Side-chain requirements for an antibody Fv against a DUF551 domain-containing protein

The site on this DUF551 domain-containing protein from Pseudomonadota poses a mixed chemical problem: a binder must cover nonpolar side chains on strands while satisfying an acidic residue and exposed backbone in the adjoining loops. All structures and binding outcomes here are computed predictions, not assay measurements.

Target sequence: MPSNSQLASEWRQEQGFNGRGGVVIVFQGEVQGWVNELRDPEHWLSGCVAIDEAGQQWQTIAGSENAGAFMWLPLGDPDKSEKKS

Starting Fv: VH: QVQLVQSGAEVKKPGSSVKVSCKASGYTFTDGFIHWVRQAPGQGLEWMGIIYPKHNYAYYNQRFKGRVTITADESTSTAYMELSSLRSEDTAVYYCARMDILTVIVDYWGQGTLVTVSS VL: DIVMTQTPLSLSVTPGQPASISCRSSQSLKDPGGISRLHWYLQKPGQSPQLLIYKASNRFSGVPDRFSGSGSGTDFTLKISRVEAEDVGVYYCMQLYSHTATFGQGTKLEIK

In silico complex, binder last:
């Protein structure tokens, strides 16, 4: 299965969004769209992942299925960041 | 029953730092957030920031411009707020408060910690 | 930032009489599910704030039914149907719409 970064990169190439900045939004392995900047977590279900062109990722967390999320949580690159669990 | 117990009152000189602790019990510490809120004497409530202990991710009110650091220690179920470069206007009661991750409701508060900054 | 404005800032009420406190936000607090992310707290003298009403209209556990909340979007009201001596303190509205929190200025309730 392709990674979220791979899905986002392929989508940008297919849709002509290379070099446009912003973030691609992925939910459960499917691209949901693109937005010009990370905002409005409440418009997304928890568990959405945003990916910028540098490969940095955020995940929506907190809130119920129908209420939308509270926050975009920055995700670290597992190979390049310290994790606290 | 959720409980948040904070460290005791402190008297500090201008220019120093203070670190307030908030020990949580009665729930799974990583299934919630801790907010920090302060209240100067006779004033209203001022939000300082929030931490998600599971990832030790904190977000701050920009009014404090890098003077506040919020951390959490999962092993002791304790959150910390450190305020540096203290000024007299930082004299306040500092509260921690829990927010449930699913409901997004801030429902339980610590008892408060008075920090007095005087020369 | 979302600005929360409370009125009145001070209220003096005879026991047994009703009280009403208004809270207005600078933008809608309504989430995609139609629920307003607005909450009410009471801070009794010398105490920490305590939750009264969550999500505009839901009473928190142990809160007497004389307290009620209403409103949606930008305009909210807390009502006390019959004020009692134990209701003295400062009432705050608070928004938790997205990643931050903001309080209103507070409304001091006194008995007279």
């Amino acid at each position: 299965m392709p990674s979220n970064s791979q899905l986002a990169s392929e989508w940008r190439q297919e849709q002509g969004f290379n070099g446009r900045g912003g973030v691609v939004i992925v939910f459960q392995g499917e691209v949901q769209g693109w937005v010009n900047e990370l905002r409005d977590p409440e418009h997304w279900l928890s568990g959405c992942v945003a990916i910028d062109e540098a490969g940095q990722q955020w995940q929506t967390i907190a809130g119920s299925e129908n209420a939308g999320a509270f926050m975009w949580l920055p995700l670290g690159d597992p190979d390049k960041s310290e994790k606290k669990s | 029953q959720v409980q948040l117990v904070q460290s005791g009152a402190e008297v500090k000189k201008p220019g120093s730092s203070v670190k307030v602790s908030c020990k949580a019990s009665g729930y799974t510490f990583t299934d919630g957030f801790i907010h920090w809120v302060r209240q100067a004497p006779g004033q209203g409530l001022e939000w300082m920031g929030i931490i998600y202990p599971k990832h030790n991710y904190a977000y701050y009110n920009q009014r404090f411009k890098g003077r506040v650091t919020i951390t959490a220690d999962e092993s002791t179920s304790t959150a910390y707020m450190e305020l540096s470069s203290l000024r007299s206007e930082d004299t306040a009661v500092y509260y921690c408060a829990r927010m449930d991750i699913l409901t997004v409701i801030v429902d339980y508060w610590g008892q408060g910690t008075l920090v007095t900054v005087s020369s | 930032d979302i600005v929360m404005t409370q009125t009145p800032l001070s209220l003096s009420v005879t026991p047994g009489q009703p009280a009403s406190i208004s809270c207005r936000s600078s933008q809608s607090l309504k989430d995609p599910g139609g629920i307003s992310r607005l909450h009410w707290y009471l801070q009794k003298p010398g105490q920490s704030p305590q939750l009264l009403i969550y999500k505009a209209s839901n009473r928190f556990s142990g809160v007497p039914d004389r307290f009620s909340g209403s409103g949606s979007g930008t305009d909210f009201t807390l009502k006390i149907s019959r004020v009692e001596a134990e209701d003295v303190g400062v009432y705050y509205c608070m928004q938790l719409y997205s990643h931050t929190a903001t309080f209103g200025q507070g409304t001091k309730l006194e008995i007279k």

Binder residues are marked HC (heavy chain) or LC (light chain) and numbered sequentially along each chain; unmarked residues belong to the target. Each mutant is built on and compared with the baseline, the best design so far.

1. HC I101Y changes a CDR-H3 isoleucine that rests on A62 and shares a backbone hydrogen bond with G63. The interface is predicted to be less stable, and the baseline stands. No reliable pose emerges, so crowding by the larger ring is only a possibility.

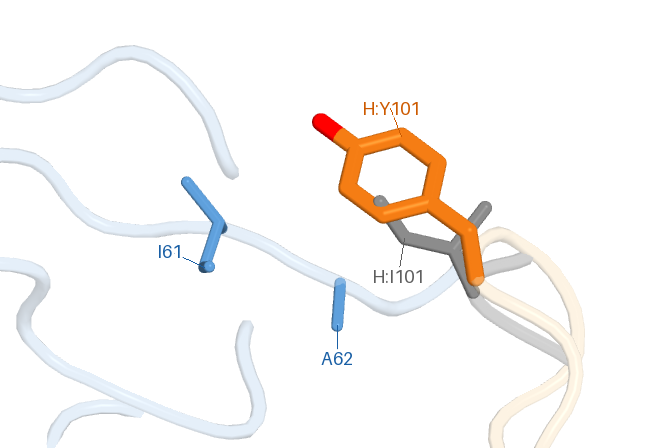
HC I101Y is overlaid near I61 and A62, with the old side chain gray, the new one orange and target residues blue. Each close-up shows one of several predicted models, with close polar atoms joined by dashes; the description keeps to bonds found in a majority of the models.

2. LC H99E replaces a CDR-L3 histidine that pairs its backbone with that of F70. Predicted binding moves upward, and this mutant becomes the baseline. Glutamate keeps that bond, lies against P41 and M71, and hydrogen-bonds to the W72 backbone. These additions probably outweigh the lost contact between HC I50 and F70.

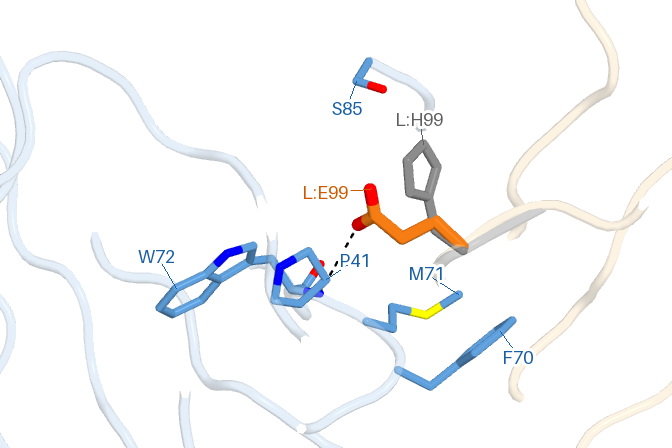
LC H99E is overlaid near P41, F70, M71 and W72.

3. HC Y57L, at a CDR-H2 tyrosine covering M71, L73 and P74, is combined with HC I101Y, beside A62 and G63. Predicted affinity is greatly lowered, and neither change is kept. The pose is uncertain. The drop exceeds the earlier one for HC I101Y alone, suggesting that leucine covers the strand less well than a broad ring.

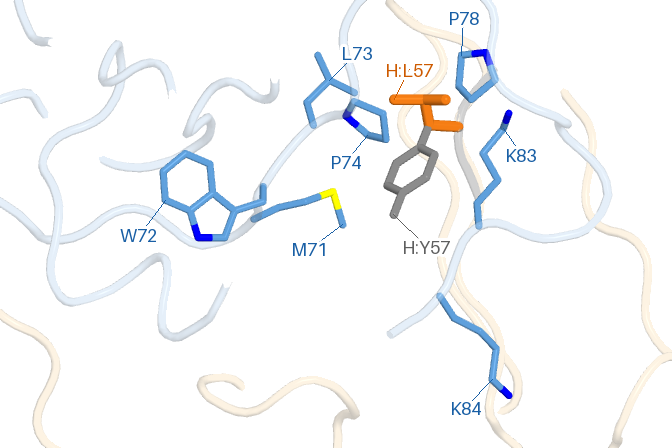
HC Y57L is overlaid near M71, L73 and P74.

4. HC F33Y adds a hydroxyl to the CDR-H1 ring that sits against I61, A62 and M71. The modelled complex is much weaker, so phenylalanine stays. The mutant cannot be placed with confidence, but burying a hydroxyl without a partner in this nonpolar patch could explain the cost.

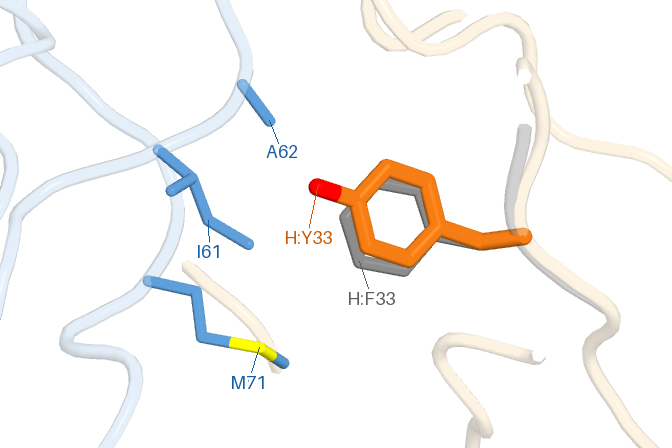
HC F33Y is overlaid near I61, A62 and M71.

5. HC L102G and LC T100D alter a leucine whose backbone bonds to S64 and a threonine that grazes F70. The predicted grip is looser, and both are dropped. Glycine only brushes G63 and S64, and aspartate finds no lasting partner. HC I50 regains F70, but hydrogen bonds from LC S98 to E42 and LC E99 to F70 disappear. Either loop flexibility or the added charge could be responsible.

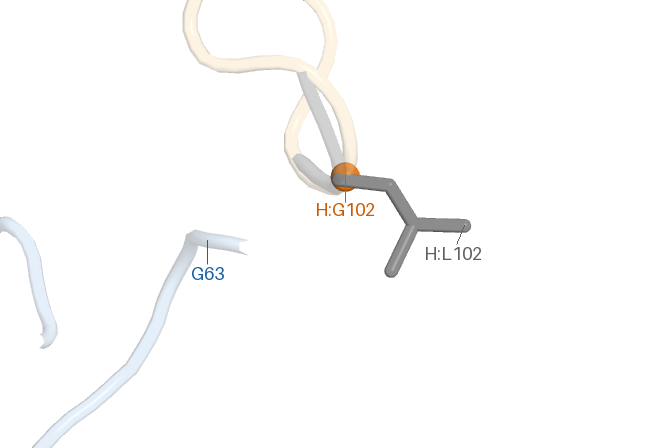
HC L102G is shown with G63.

6. HC H55V and LC Y97K replace a histidine lying on L73 and a tyrosine that touches and hydrogen-bonds to E42. The pair is predicted to improve binding and enters the baseline. Valine still meets L73, while lysine forms a salt bridge with E42. HC Y59 also reaches M71, and LC S98 reaches F70. Charge pairing and a nonpolar partner for L73 are both plausible contributors, but their shares cannot be separated.

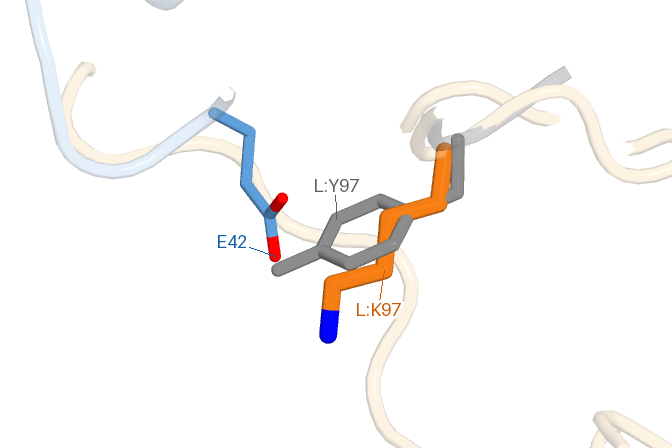
LC Y97K is shown with E42.

7. LC E99H restores histidine where glutamate now contacts P41 and M71 and bonds to the F70 backbone. The computed interface is less stable, so glutamate remains. Histidine retains only the backbone bond, and HC Y59 leaves M71. Because this baseline lacks the W72 bond, glutamate's advantage seems to include its packing.

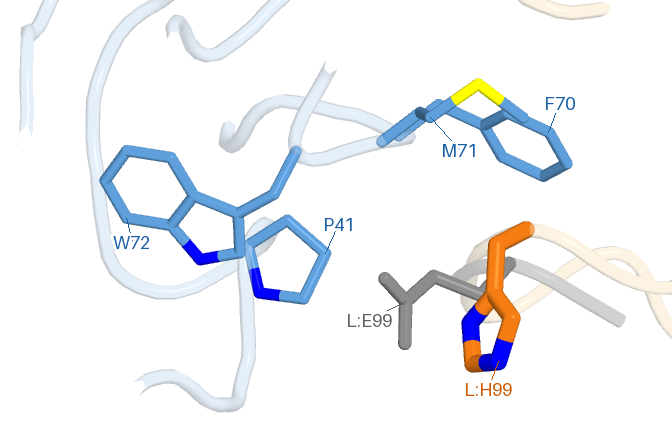
LC E99H is shown with P41, F70, M71 and W72.

8. LC P32I and LC G33N change neighbours in CDR-L1: a proline against E42 and H43, and a glycine with no persistent contact. The predicted direction of binding is upward, and both are carried forward. Isoleucine keeps H43 and makes a backbone hydrogen bond with E42, while asparagine bonds to the N66 backbone. LC D31 now touches E42, and LC E99 recovers its W72 bond. Replacing proline frees a backbone NH and asparagine supplies an amide, either of which may help satisfy the target's loops.

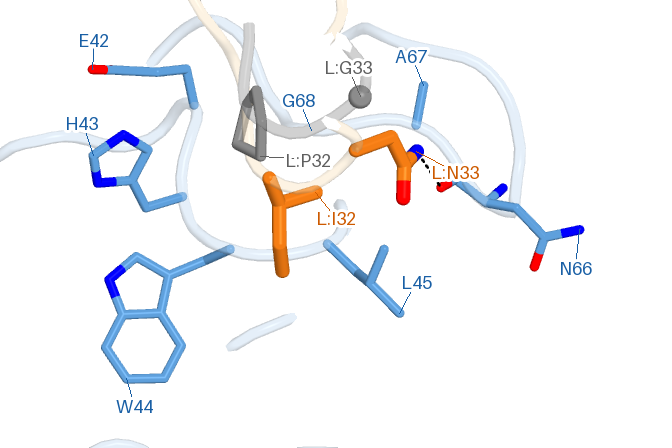
LC P32I and LC G33N are shown with E42, H43 and N66.

9. HC K54Q removes a CDR-H2 charge that has no regular target partner. Predicted affinity is essentially neither raised nor lowered, and the baseline keeps lysine. Glutamine is equally unengaged, probably because the position lies outside the contact surface.

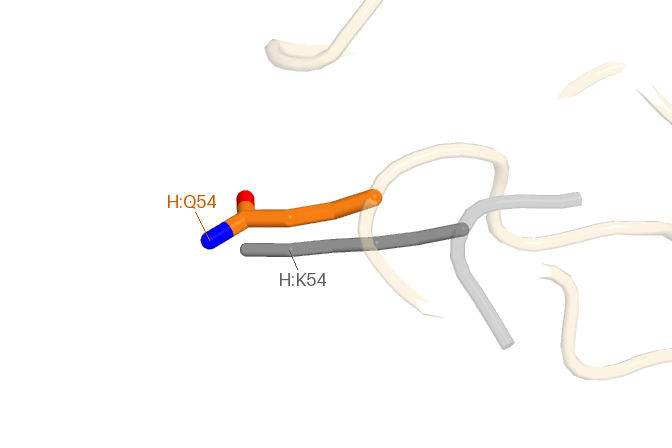
HC K54Q is shown with no target residue close enough to draw.

10. HC V55Y enlarges the residue on L73, and LC N33D replaces the amide bonded to the N66 backbone. The complex is expected to be weaker, and the baseline is retained. Tyrosine still meets L73, but aspartate merely skims N66 and A67. LC D31 and LC I32 trade their E42 interactions for contacts around A67 and G68. Aspartate's side chain cannot donate a hydrogen bond, which may matter, although the tyrosine could also contribute.

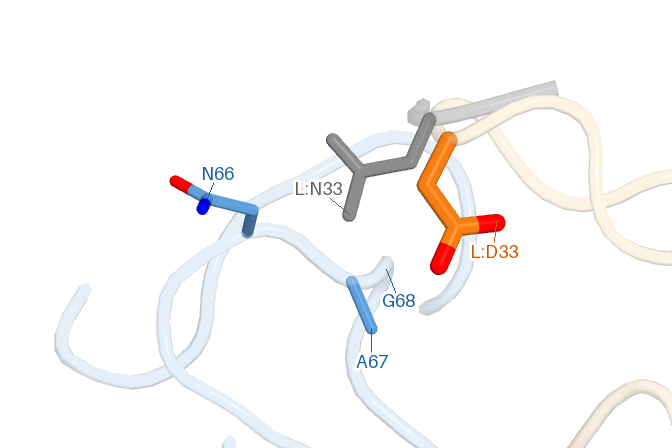
LC N33D is shown with N66, A67 and G68.

11. LC E99I puts a branched hydrocarbon where glutamate touches P41 and M71 and bonds to the F70 and W72 backbone. The modelled grip is far looser, and the change is discarded. Isoleucine rests on F70 and M71 without either hydrogen bond, and LC S98 loses P41 and E42. Nonpolar contact apparently cannot replace the polar anchoring of this loop.

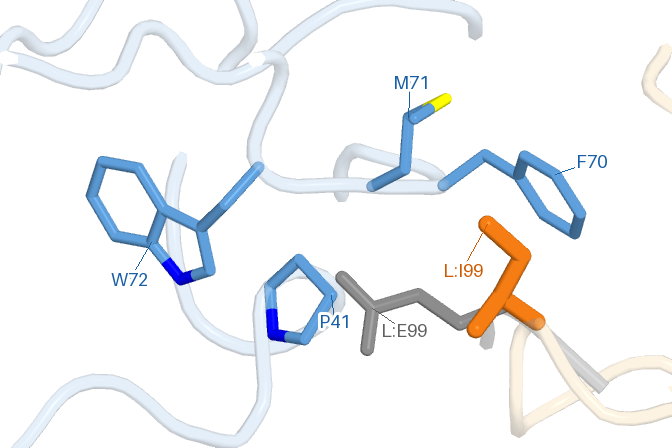
LC E99I is shown with P41, F70, M71 and W72.

12. LC S98T and LC E99L replace that same glutamate and the adjacent serine, which contacts P41, E42 and F70 and hydrogen-bonds to E42. Together they sharply reduce predicted binding and are not kept. Threonine only grazes F70, while leucine lies on F70 and M71 without hydrogen bonds. The resemblance to LC E99I suggests a shared cause, leaving threonine's own effect unknown.

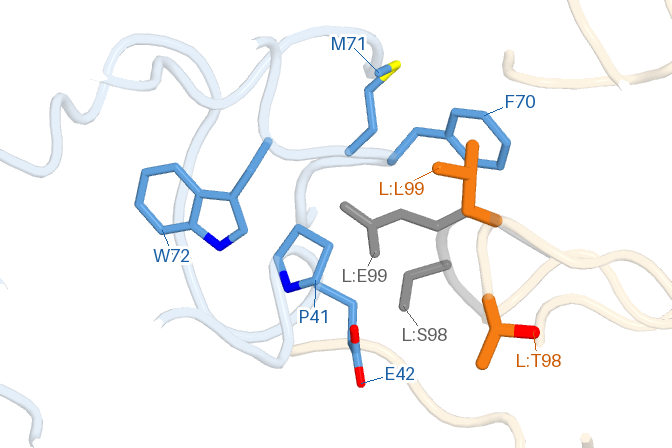
LC S98T and LC E99L are shown with P41, E42, F70, M71 and W72.

13. HC V55E and LC D31H change residues that touch L73 and E42, respectively. The predicted interface is less stable, so the baseline holds. Both contacts persist, histidine bonds to the G68 backbone, and CDR-L1 gains packing on L45, N66 and A67. However, hydrogen bonds from LC I32 to E42, LC R37 to A69 and LC E99 to W72 are lost. Those losses, or a charge beside nonpolar L73, may outweigh the gains.

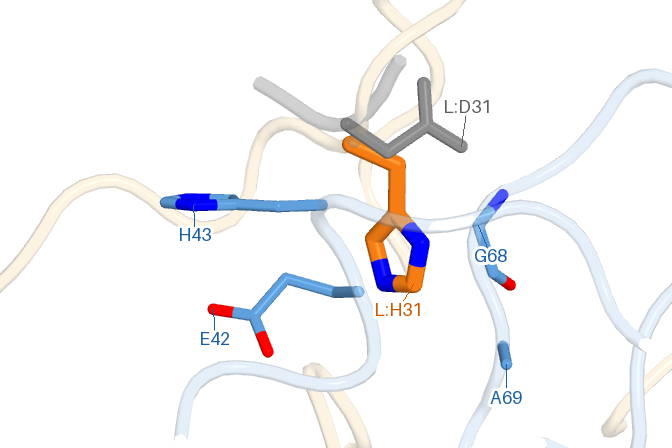
LC D31H is shown with E42, H43, G68 and A69.

14. HC Y52L and LC R37T shorten a tyrosine spanning I61 and L73 and an arginine bonded to the G68 and A69 backbone. Computed binding moves downward, and neither is adopted. Leucine scarcely reaches its partners, and threonine makes no sustained contact. HC F33 also loses I61, and LC D31 loses E42. Insufficient reach at either position is a likely cause.

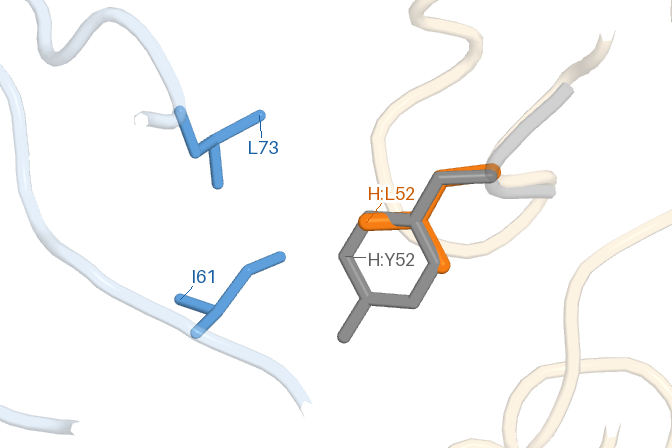
HC Y52L is shown with I61 and L73.

15. HC F33A removes the ring on I61, A62 and M71, while HC I101K replaces the isoleucine at A62 and G63. Expected affinity is greatly lowered, leaving the baseline in place. The pose shifts, alanine falls out of contact, and lysine keeps only the G63 backbone bond. HC Y52 moves from L73 to A62, HC V104 loses A62, and HC I50 loses F70. The pair probably disrupts the nonpolar centre of the interface.

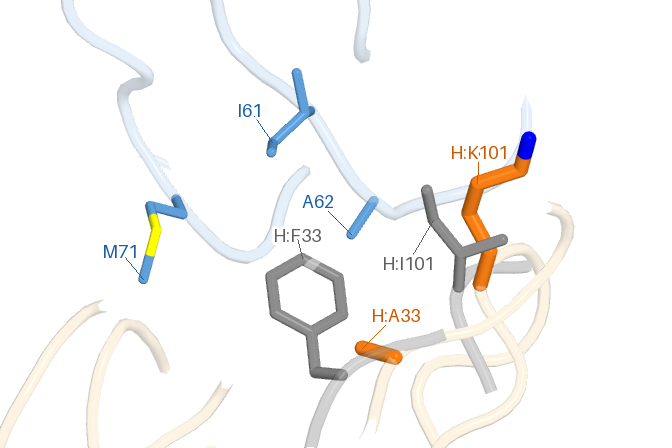
HC F33A and HC I101K are shown with I61, A62 and M71.

16. HC Y52K puts a flexible cation in place of the ring on I61 and L73. The predicted complex is much weaker, and tyrosine stays. The Fv adopts a different pose, in which lysine forms a salt bridge with E42, touches F70 and bonds to its backbone. These contacts apparently do not repay the loss of the original arrangement.

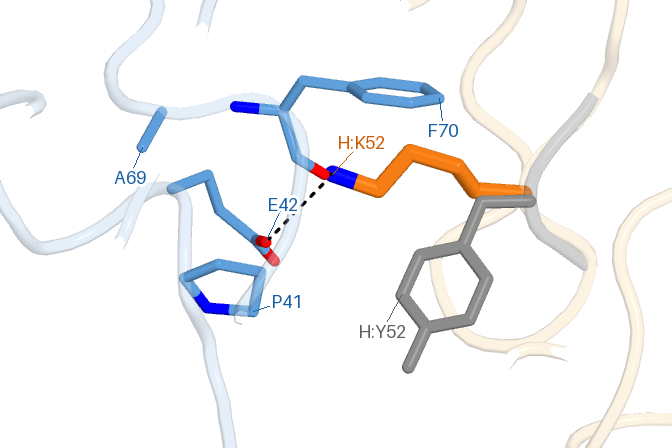
HC Y52K is overlaid near P41, E42, A69 and F70.

The best design in the series is mutant 8, which carries HC H55V, LC P32I, LC G33N, LC Y97K and LC H99E. Its interface is confidently modelled, and its predicted binding is far better than that of the starting Fv.

Final Fv: VH: QVQLVQSGAEVKKPGSSVKVSCKASGYTFTDGFIHWVRQAPGQGLEWMGIIYPKVNYAYYNQRFKGRVTITADESTSTAYMELSSLRSEDTAVYYCARMDILTVIVDYWGQGTLVTVSS VL: DIVMTQTPLSLSVTPGQPASISCRSSQSLKDINGISRLHWYLQKPGQSPQLLIYKASNRFSGVPDRFSGSGSGTDFTLKISRVEAEDVGVYYCMQLKSETATFGQGTKLEIK

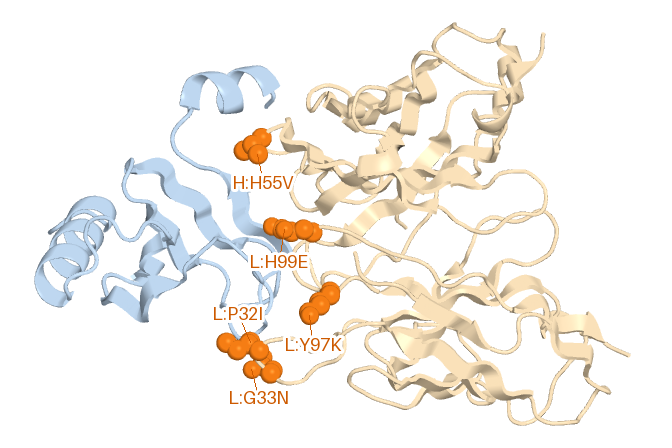
The final complex is shown with the target pale blue, the binder pale orange and side chains that differ from the start as orange spheres.

The predictions favor a heavy chain that covers I61, A62, M71, L73 and P74 with aromatic and aliphatic side chains: HC F33, HC Y52, HC I101 and, on less direct evidence, HC Y57. HC I50, HC M99, HC V104 and LC L96 give F70 nonpolar surroundings, although these positions are untested.

On the light chain they favor polar groups matched to E42 and the target backbone. LC E99 has the clearest support. LC K97 with HC V55, and LC I32 with LC N33, are favored as pairs, while LC S98 and LC R37 supply further hydrogen bonds.

The predictions argue against tyrosine at HC 33 or HC 101, lysine at HC 52, and histidine or an aliphatic residue at LC 99. More broadly, they disfavor extra packing that comes at the expense of hydrogen bonds to the target backbone.